Designing a nanobody against a Chloroflexota nucleotidyltransferase domain-containing protein

The target, a nucleotidyltransferase domain-containing protein from Chloroflexota (possibly a single domain of it): MSRTVTMSDASRVAYWQQRQVEVKKRNQGLAKQARQDARQIAAFLAKHYGVQKVVLFGSLATGPFTADSDIDLAVAGLPVADFFQAYGELMALSDFIIDLKPLEKVDPHFYQRVMTQGEVIYEAIHSG

The starting nanobody, numbered sequentially rather than by an antibody scheme: EVQLVESGGGLVQAGGSLRLSCVASGITVSDSILAWYRQPPGNERDWVATIWDETVDYADSVKGRFTVSRDNAKNTLYLQMNSLEPEDTATYYCWDFDSNIWGQGTLVTVSS

Structure prediction before any mutation:
């Protein structure tokens, strides 16, 4: 006996599939805005704090990014004395929750995951 | 699961004092890097103070007026606010560095 999908069942499946397309499109728009915000944050940190590197990681880098997702950033060259002030200031640049991690303070396994799976969005020219 | 719950906010006249509390669960206050931030009405969150180990660092605008302490037995972080000014009006939040978890905030209103 072949699988039989009634017209009513087929209509319900088509409806749910269209809902999933709409959700995916909205999440893509959110990811685009979040990436713009992340680049603005990186530029801010570079200009005002002279950071060496900013790396985007987490769901924004590897997907999927949703309305509940954070912008996950790692930063090199932000001194501890400046970190908390800088974090307060950069939150004004986005409506997303920002998770900022200083690369100098993370454990080695986290560091390696960020550097292998992340996307460098800023790096200072004179790193020597 | 990390949770932070602020309390102690209210209406106070300029020159007055308040003590805010942040009760933590899911972390140990004595082992954590914790911070106070505040958000004035219509503005962004500003850093107030951070406690890391036995060291407390303060924003310039609150130095000498605000003091951070903790009670490890109650797993609670405190912000003692003295010589309050109208510019201190804000919702005050505690924040855990490692988890990136915020409390829900407590409103402090300082009237002239």
């Amino acid at each position: 006996m072949s699988r039989t999908v009634t017209m009513s069942d087929a209509s319900r499946v088509a409806y749910w599939q269209q809902r999933q397309v709409e959700v995916k499109k909205r999440n893509q728009g959110l990811a685009k805005q979040a990436r713009q915000d992340a680049r603005q944050i990186a530029a801010f940190l570079a200009k005002h704090y002279g950071v060496q590197k900013v790396v985007l990681f987490g769901s924004l880098a590897t997907g999927p990014f949703t309305a509940d997702s954070d912008i996950d950033l790692a930063v090199a060259g932000l001194p501890v004395a400046d970190f908390f002030q800088a974090y307060g200031e950069l939150m004004a640049l986005s409506d997303f929750i920002i998770d900022l991690k200083p690369l100098e303070k993370v454990d080695p396994h986290f560091y390696q995951r960020v550097m292998t799976q992340g996307e460098v969005i800023y790096e200072a020219i004179h790193s020597g | 699961e990390v949770q932070l719950v602020e309390s102690g906010g209210g209406l106070v006249q300029a020159g007055g004092s308040l003590r805010l509390s942040c009760v933590a669960s899911g972390i140990t206050v004595s082992d954590s890097i914790l911070a106070w931030y505040r958000q004035p009405p219509g503005n962004e969150r500003d850093w107030v103070a951070t406690i890391w180990d036995e060291t407390v660092d303060y924003a310039d605008s609150v130095k000498g007026r605000f003091t951070v302490s903790r009670d490890n037995a109650k797993n609670t972080l405190y912000l003692q606010m003295n010589s309050l000014e109208p510019e201190d009006t804000a919702t005050y939040y505690c924040w855990d560095f490692d988890s990136n978890i915020w409390g829900q905030g407590t409103l402090v209103t300082v009237s002239s």

All structures and binding outcomes here were computed, and none was measured.

Design 1. With T50->Q, F97->S and D98->T in place, the parent sequence was predicted to remain by far the better binder. In the parent, the binder's T50, in CDR2, rested against F84 on a target helix. In CDR3, F97 lay against the target's F83, F84 and P102, while the backbone of D98 hydrogen-bonded to the target's K101. The variant could not be placed reliably on the target, so its contacts were unknown. Trading a phenyl ring for a small hydroxyl plausibly gave up useful nonpolar surface, though any of the three changes could have contributed.

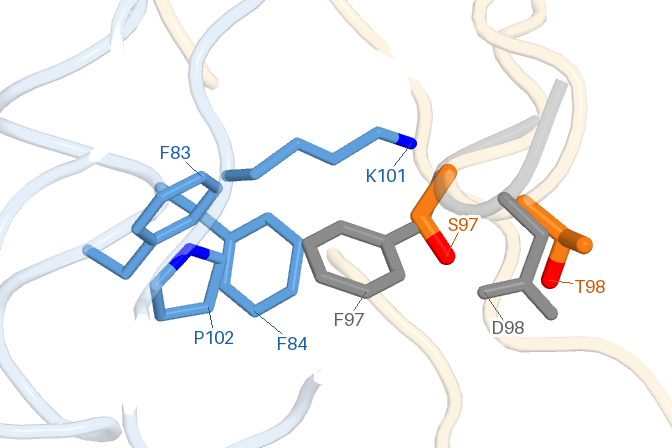
F97->S and D98->T laid onto the parent's pose near target F83, F84, K101 and P102, with old side chains in gray, new ones in orange and target residues in blue. Throughout, dashed lines are the polar contacts of just the one model drawn; the description keeps to bonds found in a majority of the models.

Design 2. Applied to this binder, D98->W and S99->D were predicted to be roughly neutral for binding. The tryptophan kept the backbone hydrogen bond to the target's K101 and added side-chain contact with K101 and V106. Its CDR3 neighbor at 99 made no lasting contact as either serine or aspartate. Elsewhere, the binder's W52 began to touch the target's F84. The contacts did not explain why the extra packing brought no gain, and the starting sequence stayed the parent.

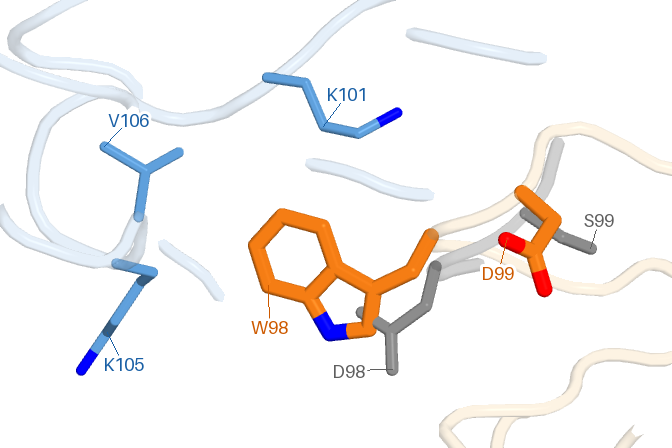
D98->W and S99->D, shown with target K101, K105 and V106.

Design 3. As for T50->I, D98->T and N100->D, the model had this variant binding far more loosely. The parent's N100, in CDR3, hydrogen-bonded to the target's Y87 and to the backbone of I98, and sat against D99. Aspartate has nearly the same shape, but it lacks the amide's hydrogen-bond donor and would put a negative charge beside the target's D99. That was a plausible liability, although the residues touching F84 and K101 changed too, and no trustworthy pose emerged to separate the effects.

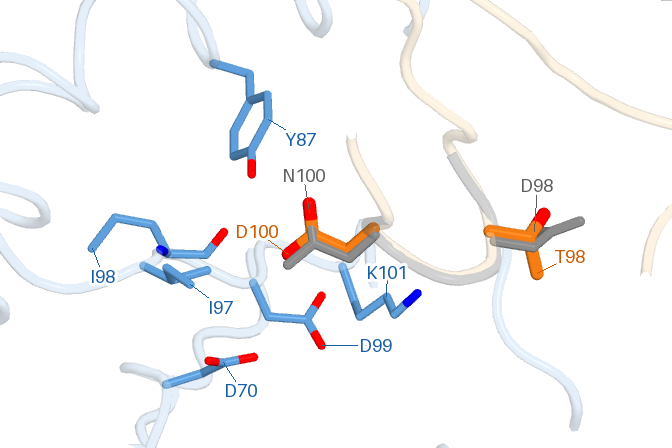
N100->D and D98->T laid onto the parent's pose among target D70, Y87, I97, I98, D99 and K101.

Design 4. I'd call I33->L with T50->S a heavy loss for predicted binding. The binder's I33, in CDR1, and T50 both pressed on the target's F84, and the variant had no dependable pose. These changes looked mild, since leucine only moves a branch and serine only drops a methyl group. Both remove branching next to the backbone, however, which suggested that the fit around the F84 ring depended on exact shape.

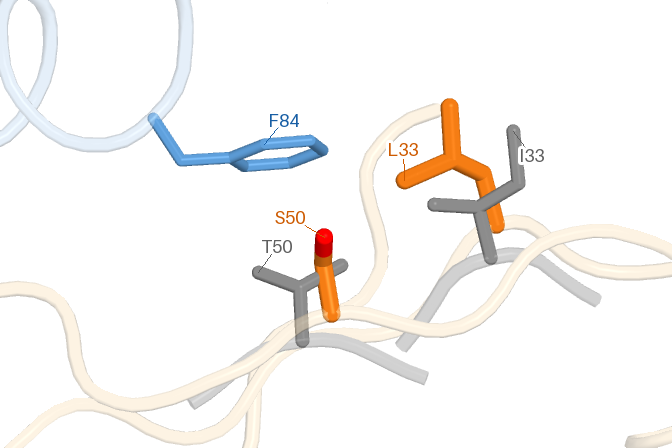
T50->S and I33->L, shown with target F84.

Design 5. Introducing V56->T and D57->Y gave an improvement in predicted binding. Neither CDR2 position had held a steady contact before, and T56 still did not. Y57, however, reached the target's V80 and A81, on the same helix as F84, and the binder's W52 picked up contact with F84. A broad aromatic ring suits such small nonpolar residues better than a carboxylate does, so tyrosine was the likelier contributor, though it was not tested alone. Both changes were carried into the new parent sequence.

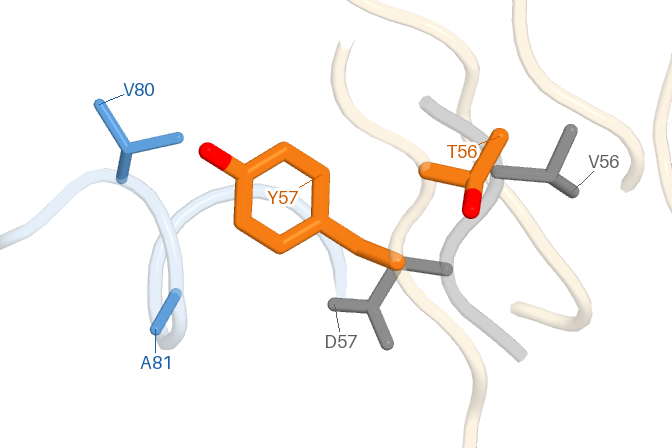
D57->Y and V56->T, shown with target V80 and A81.

Design 6. The computed effect on affinity of T50->V and Y57->I was strongly detrimental. In the parent, these binder positions covered the target's F84 and its V80 and A81, respectively. The variant's placement was too uncertain to read new contacts from. Valine copies threonine's shape without its hydroxyl, and isoleucine lacks tyrosine's reach and flat face. Simply being hydrophobic at both positions was apparently not enough.

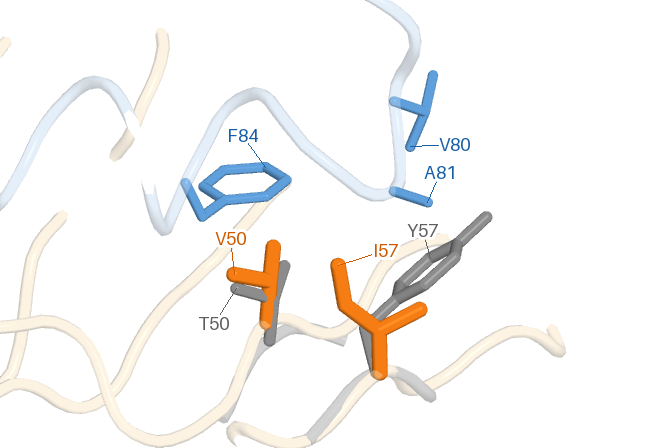
Y57->I and T50->V laid onto the parent's pose beside target V80, A81 and F84.

Design 7. Once S32->A and D98->W went in, the parent sequence was predicted to be outperformed. Position 32, in CDR1, had no steady contact before or after. W98 again kept the backbone bond to the target's K101 while lying against K101 and V106, and the binder's F97 now also leaned on K101. An indole can cover both a valine and the hydrocarbon stretch of a lysine, which may have helped. Yet the same tryptophan had brought no net gain in design 2, so the accompanying changes or the newer parent evidently mattered. Both changes were kept.

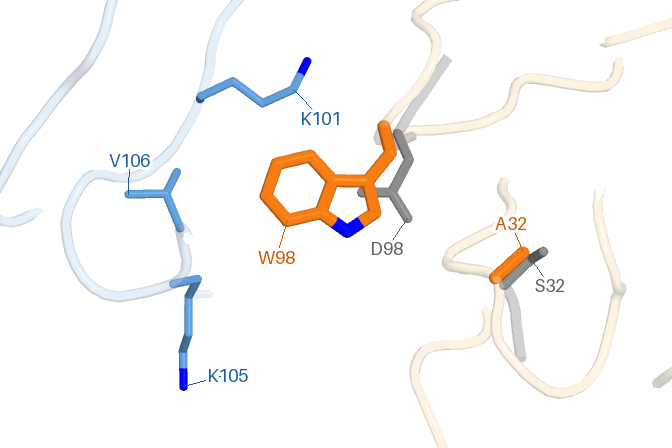
D98->W and S32->A, shown with target K101, K105 and V106.

Design 8. Applied together, W95->V, F97->L and W98->L were predicted to be very damaging to binding. The binder's W95 had touched the target's F84 and Y87, whereas valine held no steady contact. L97 kept F83 and F84 and gained Y87, but lost the packing on K101 and P102. L98 no longer lay against K101 or V106. The backbone hydrogen bonds from 97 and 98 to K101 survived, so the decline probably came from the side-chain coverage lost when three CDR3 aromatics shrank at once.

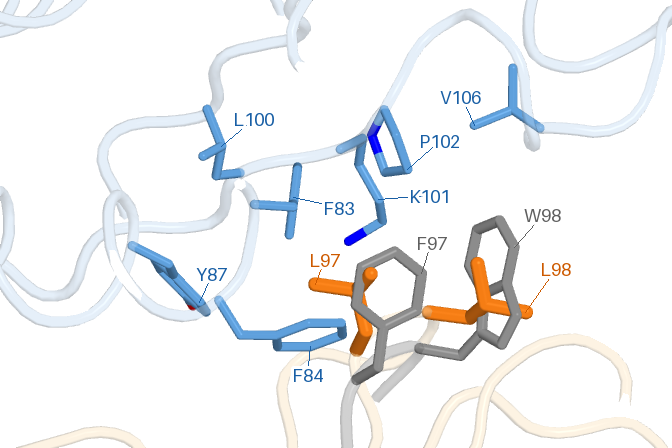
F97->L and W98->L, shown with target F83, F84, Y87, L100, K101, P102 and V106.

Design 9. Regarding T50->M and F97->Y, the prediction was much looser binding. The binder's T50 had touched the target's F84, while F97 had nestled among F83, F84, K101 and P102. No convincing pose was found for the variant. Methionine is considerably longer than threonine, and tyrosine adds a polar tip to a ring in largely nonpolar surroundings. Either could have spoiled the fit around F84.

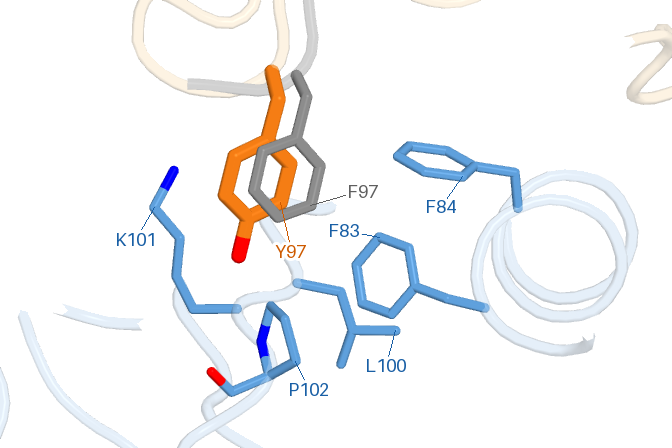
F97->Y, shown with target F83, F84, L100, K101 and P102.

Design 10. I'd rate I33->L, Y57->K and N100->R a major setback for expected binding. These changes replaced the binder residues touching the target's F84, its V80 and A81, and the polar site around Y87, I98 and D99. The complex could not be modelled with confidence. Arginine might seem a natural partner for the target's D99, but it is much longer than asparagine and may not have fitted the same hydrogen bonds. Lysine also put a charge where a ring had covered nonpolar residues.

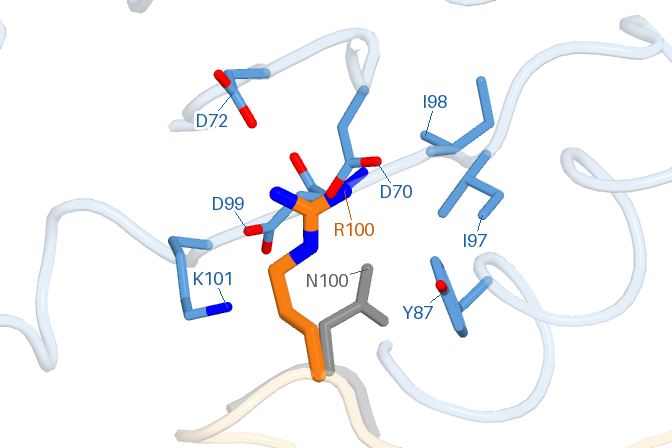
N100->R laid onto the parent's pose among target D70, D72, Y87, I97, I98, D99 and K101.

Design 11. Bringing in T50->V and Y57->T produced a decline in predicted binding. V50 still touched the target's F84, as threonine had, but T57 made no steady contact with V80 or A81. The visible loss was therefore at position 57, consistent with a short side chain failing to reach the helix. A cost from valine could not be excluded.

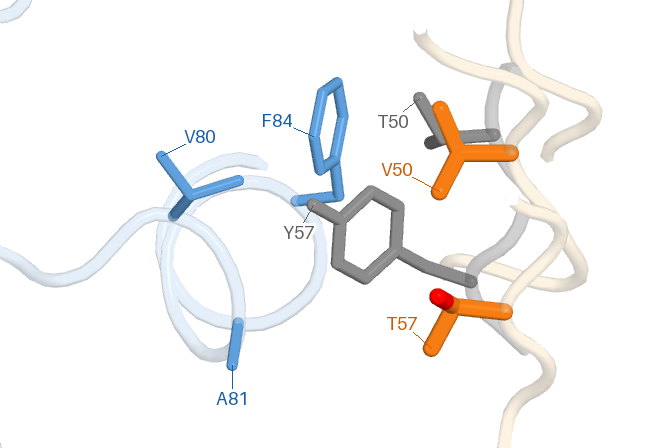
T50->V and Y57->T, shown with target V80, A81 and F84.

Design 12. The expected effect on affinity of W52->F and T55->E was unfavorable. The binder's W52 had spanned the target's V80, F84 and K105, while phenylalanine retained only V80. Position 55, also in CDR2, had no lasting contact as threonine or glutamate. The larger indole seemed necessary to bridge from the helix to the loop carrying K105, although the added charge might also have played a part.

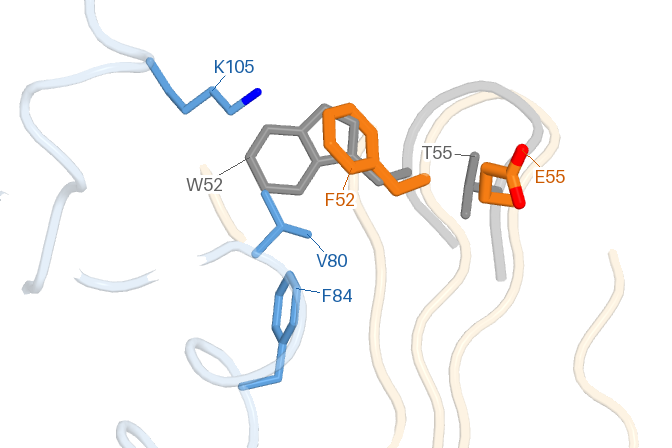
W52->F and T55->E, shown with target V80, F84 and K105.

Design 13. With T50->V and Y57->W installed, the parent sequence was predicted to be much the stronger binder. The parent's contacts with the target's F84, V80 and A81 could not be followed into the variant, whose pose was unreliable. Design 11 had the same parent and the same valine and suffered less, so tryptophan at 57 fared worse than threonine in this setting. Shape, more than size or aromatic character alone, appeared to matter there.

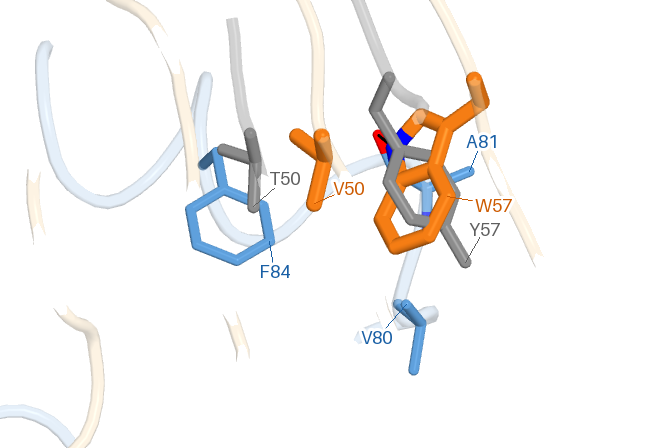
Y57->W and T50->V, shown with target V80, A81 and F84.

Design 14. Applied to the parent, W98->S and N100->D were predicted to harm binding severely. Serine removed the ring that had covered the target's K101 and V106. Aspartate replaced the amide that had bonded to Y87 and the I98 backbone beside D99. There was no credible pose to inspect. Since the starting nanobody had docked without a ring at 98, and N100->D had also appeared in design 3, my suspicion fell mainly on the aspartate.

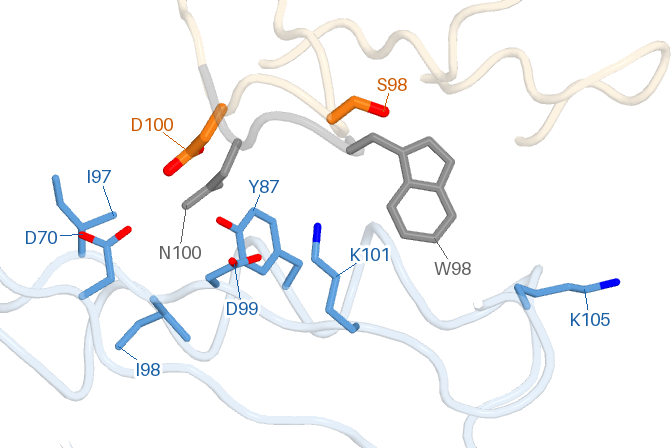
N100->D and W98->S, shown with target D70, Y87, I97, I98, D99, K101 and K105.

Design 15. As for T50->R and Y57->R, the computed binding was far weaker. The parent residues had faced the target's F84, V80 and A81, all nonpolar, and the variant found no well-defined position on the target. Arginine can stack on an aromatic ring, but two long, charged side chains were probably hard to accommodate on a patch with no acidic partner among those residues.

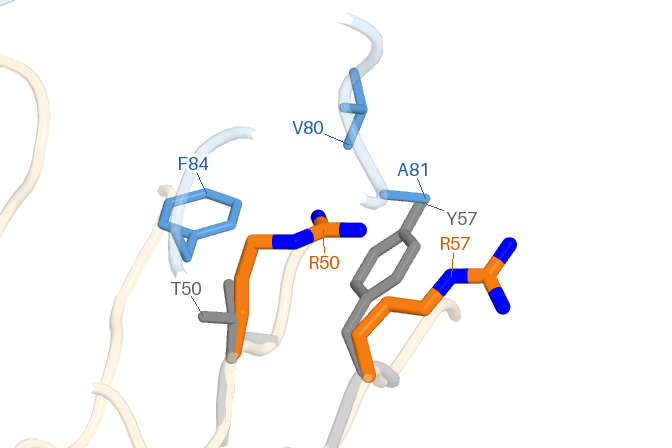
T50->R and Y57->R laid onto the parent's pose beside target V80, A81 and F84.

Design 16. I'd call L34->I, E54->V and F97->M a win for predicted binding. Positions 34, in CDR1, and 54, in CDR2, made no steady contact before or after. M97 kept the target's F83 and P102 and the backbone bond to K101, but gave up packing on F84 and K101. Meanwhile, the binder's A35 came against F84, and its N100 gained a hydrogen bond to the target's D70. Flexible methionine may have let the surrounding residues settle more closely, but the credit could not be divided among the three changes. All were kept.

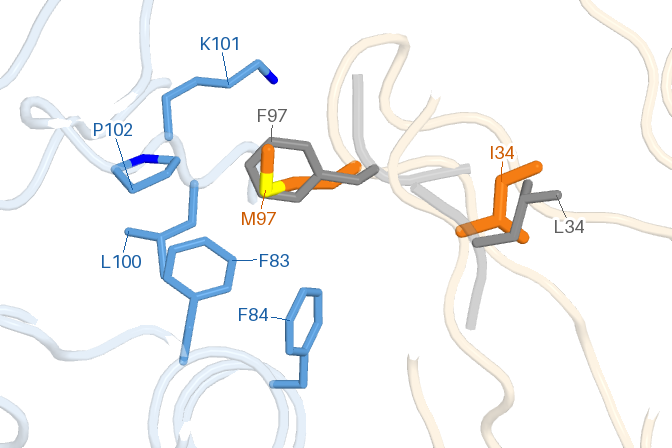
F97->M and L34->I, shown with target F83, F84, L100, K101 and P102.

Design 16 was the best overall, with a confidently modelled interface and far better predicted binding than the start. It carried S32->A, L34->I, E54->V, V56->T, D57->Y, F97->M and D98->W.

Its sequence was: EVQLVESGGGLVQAGGSLRLSCVASGITVSDAIIAWYRQPPGNERDWVATIWDVTTYYADSVKGRFTVSRDNAKNTLYLQMNSLEPEDTATYYCWDMWSNIWGQGTLVTVSS

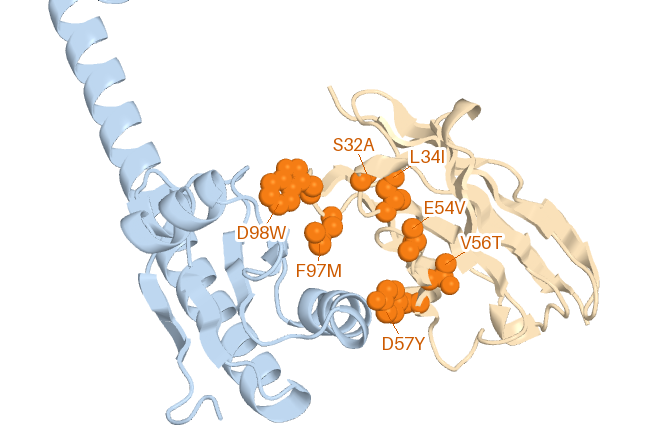
The whole final complex, with the target in pale blue, the binder in pale orange and the side chains that differ from the start as orange spheres.

The predictions favored, above all, a close-fitting nonpolar cradle for the target's F84, built from the binder's I33, A35, Y37, W47, T50, W52 and W95. Framework residues anchored the rest of that helical surface: Y37 hydrogen-bonded to the F84 backbone, W102 covered Y87 and M91, and E44 touched A92. At the other end, the predictions favored tyrosine at 57 over the target's V80 and A81, and tryptophan at 52 to reach K105.

Along the target's strand, they favored a nonpolar residue at 97, with methionine in the best design, and tryptophan at 98 over K101 and V106, both making backbone hydrogen bonds to K101. Position 100 did best as a compact, neutral asparagine, bonding to the target's D70, Y87 and I98 backbone.

The changes to avoid were shrinking the tryptophans at 52, 95 and 98, putting either charge at 100, and replacing Y57, I33 or T50. Every design that altered T50 had weaker predicted binding, even with a near look-alike. Because changes always came in groups, these preferences remained inferences about individual positions.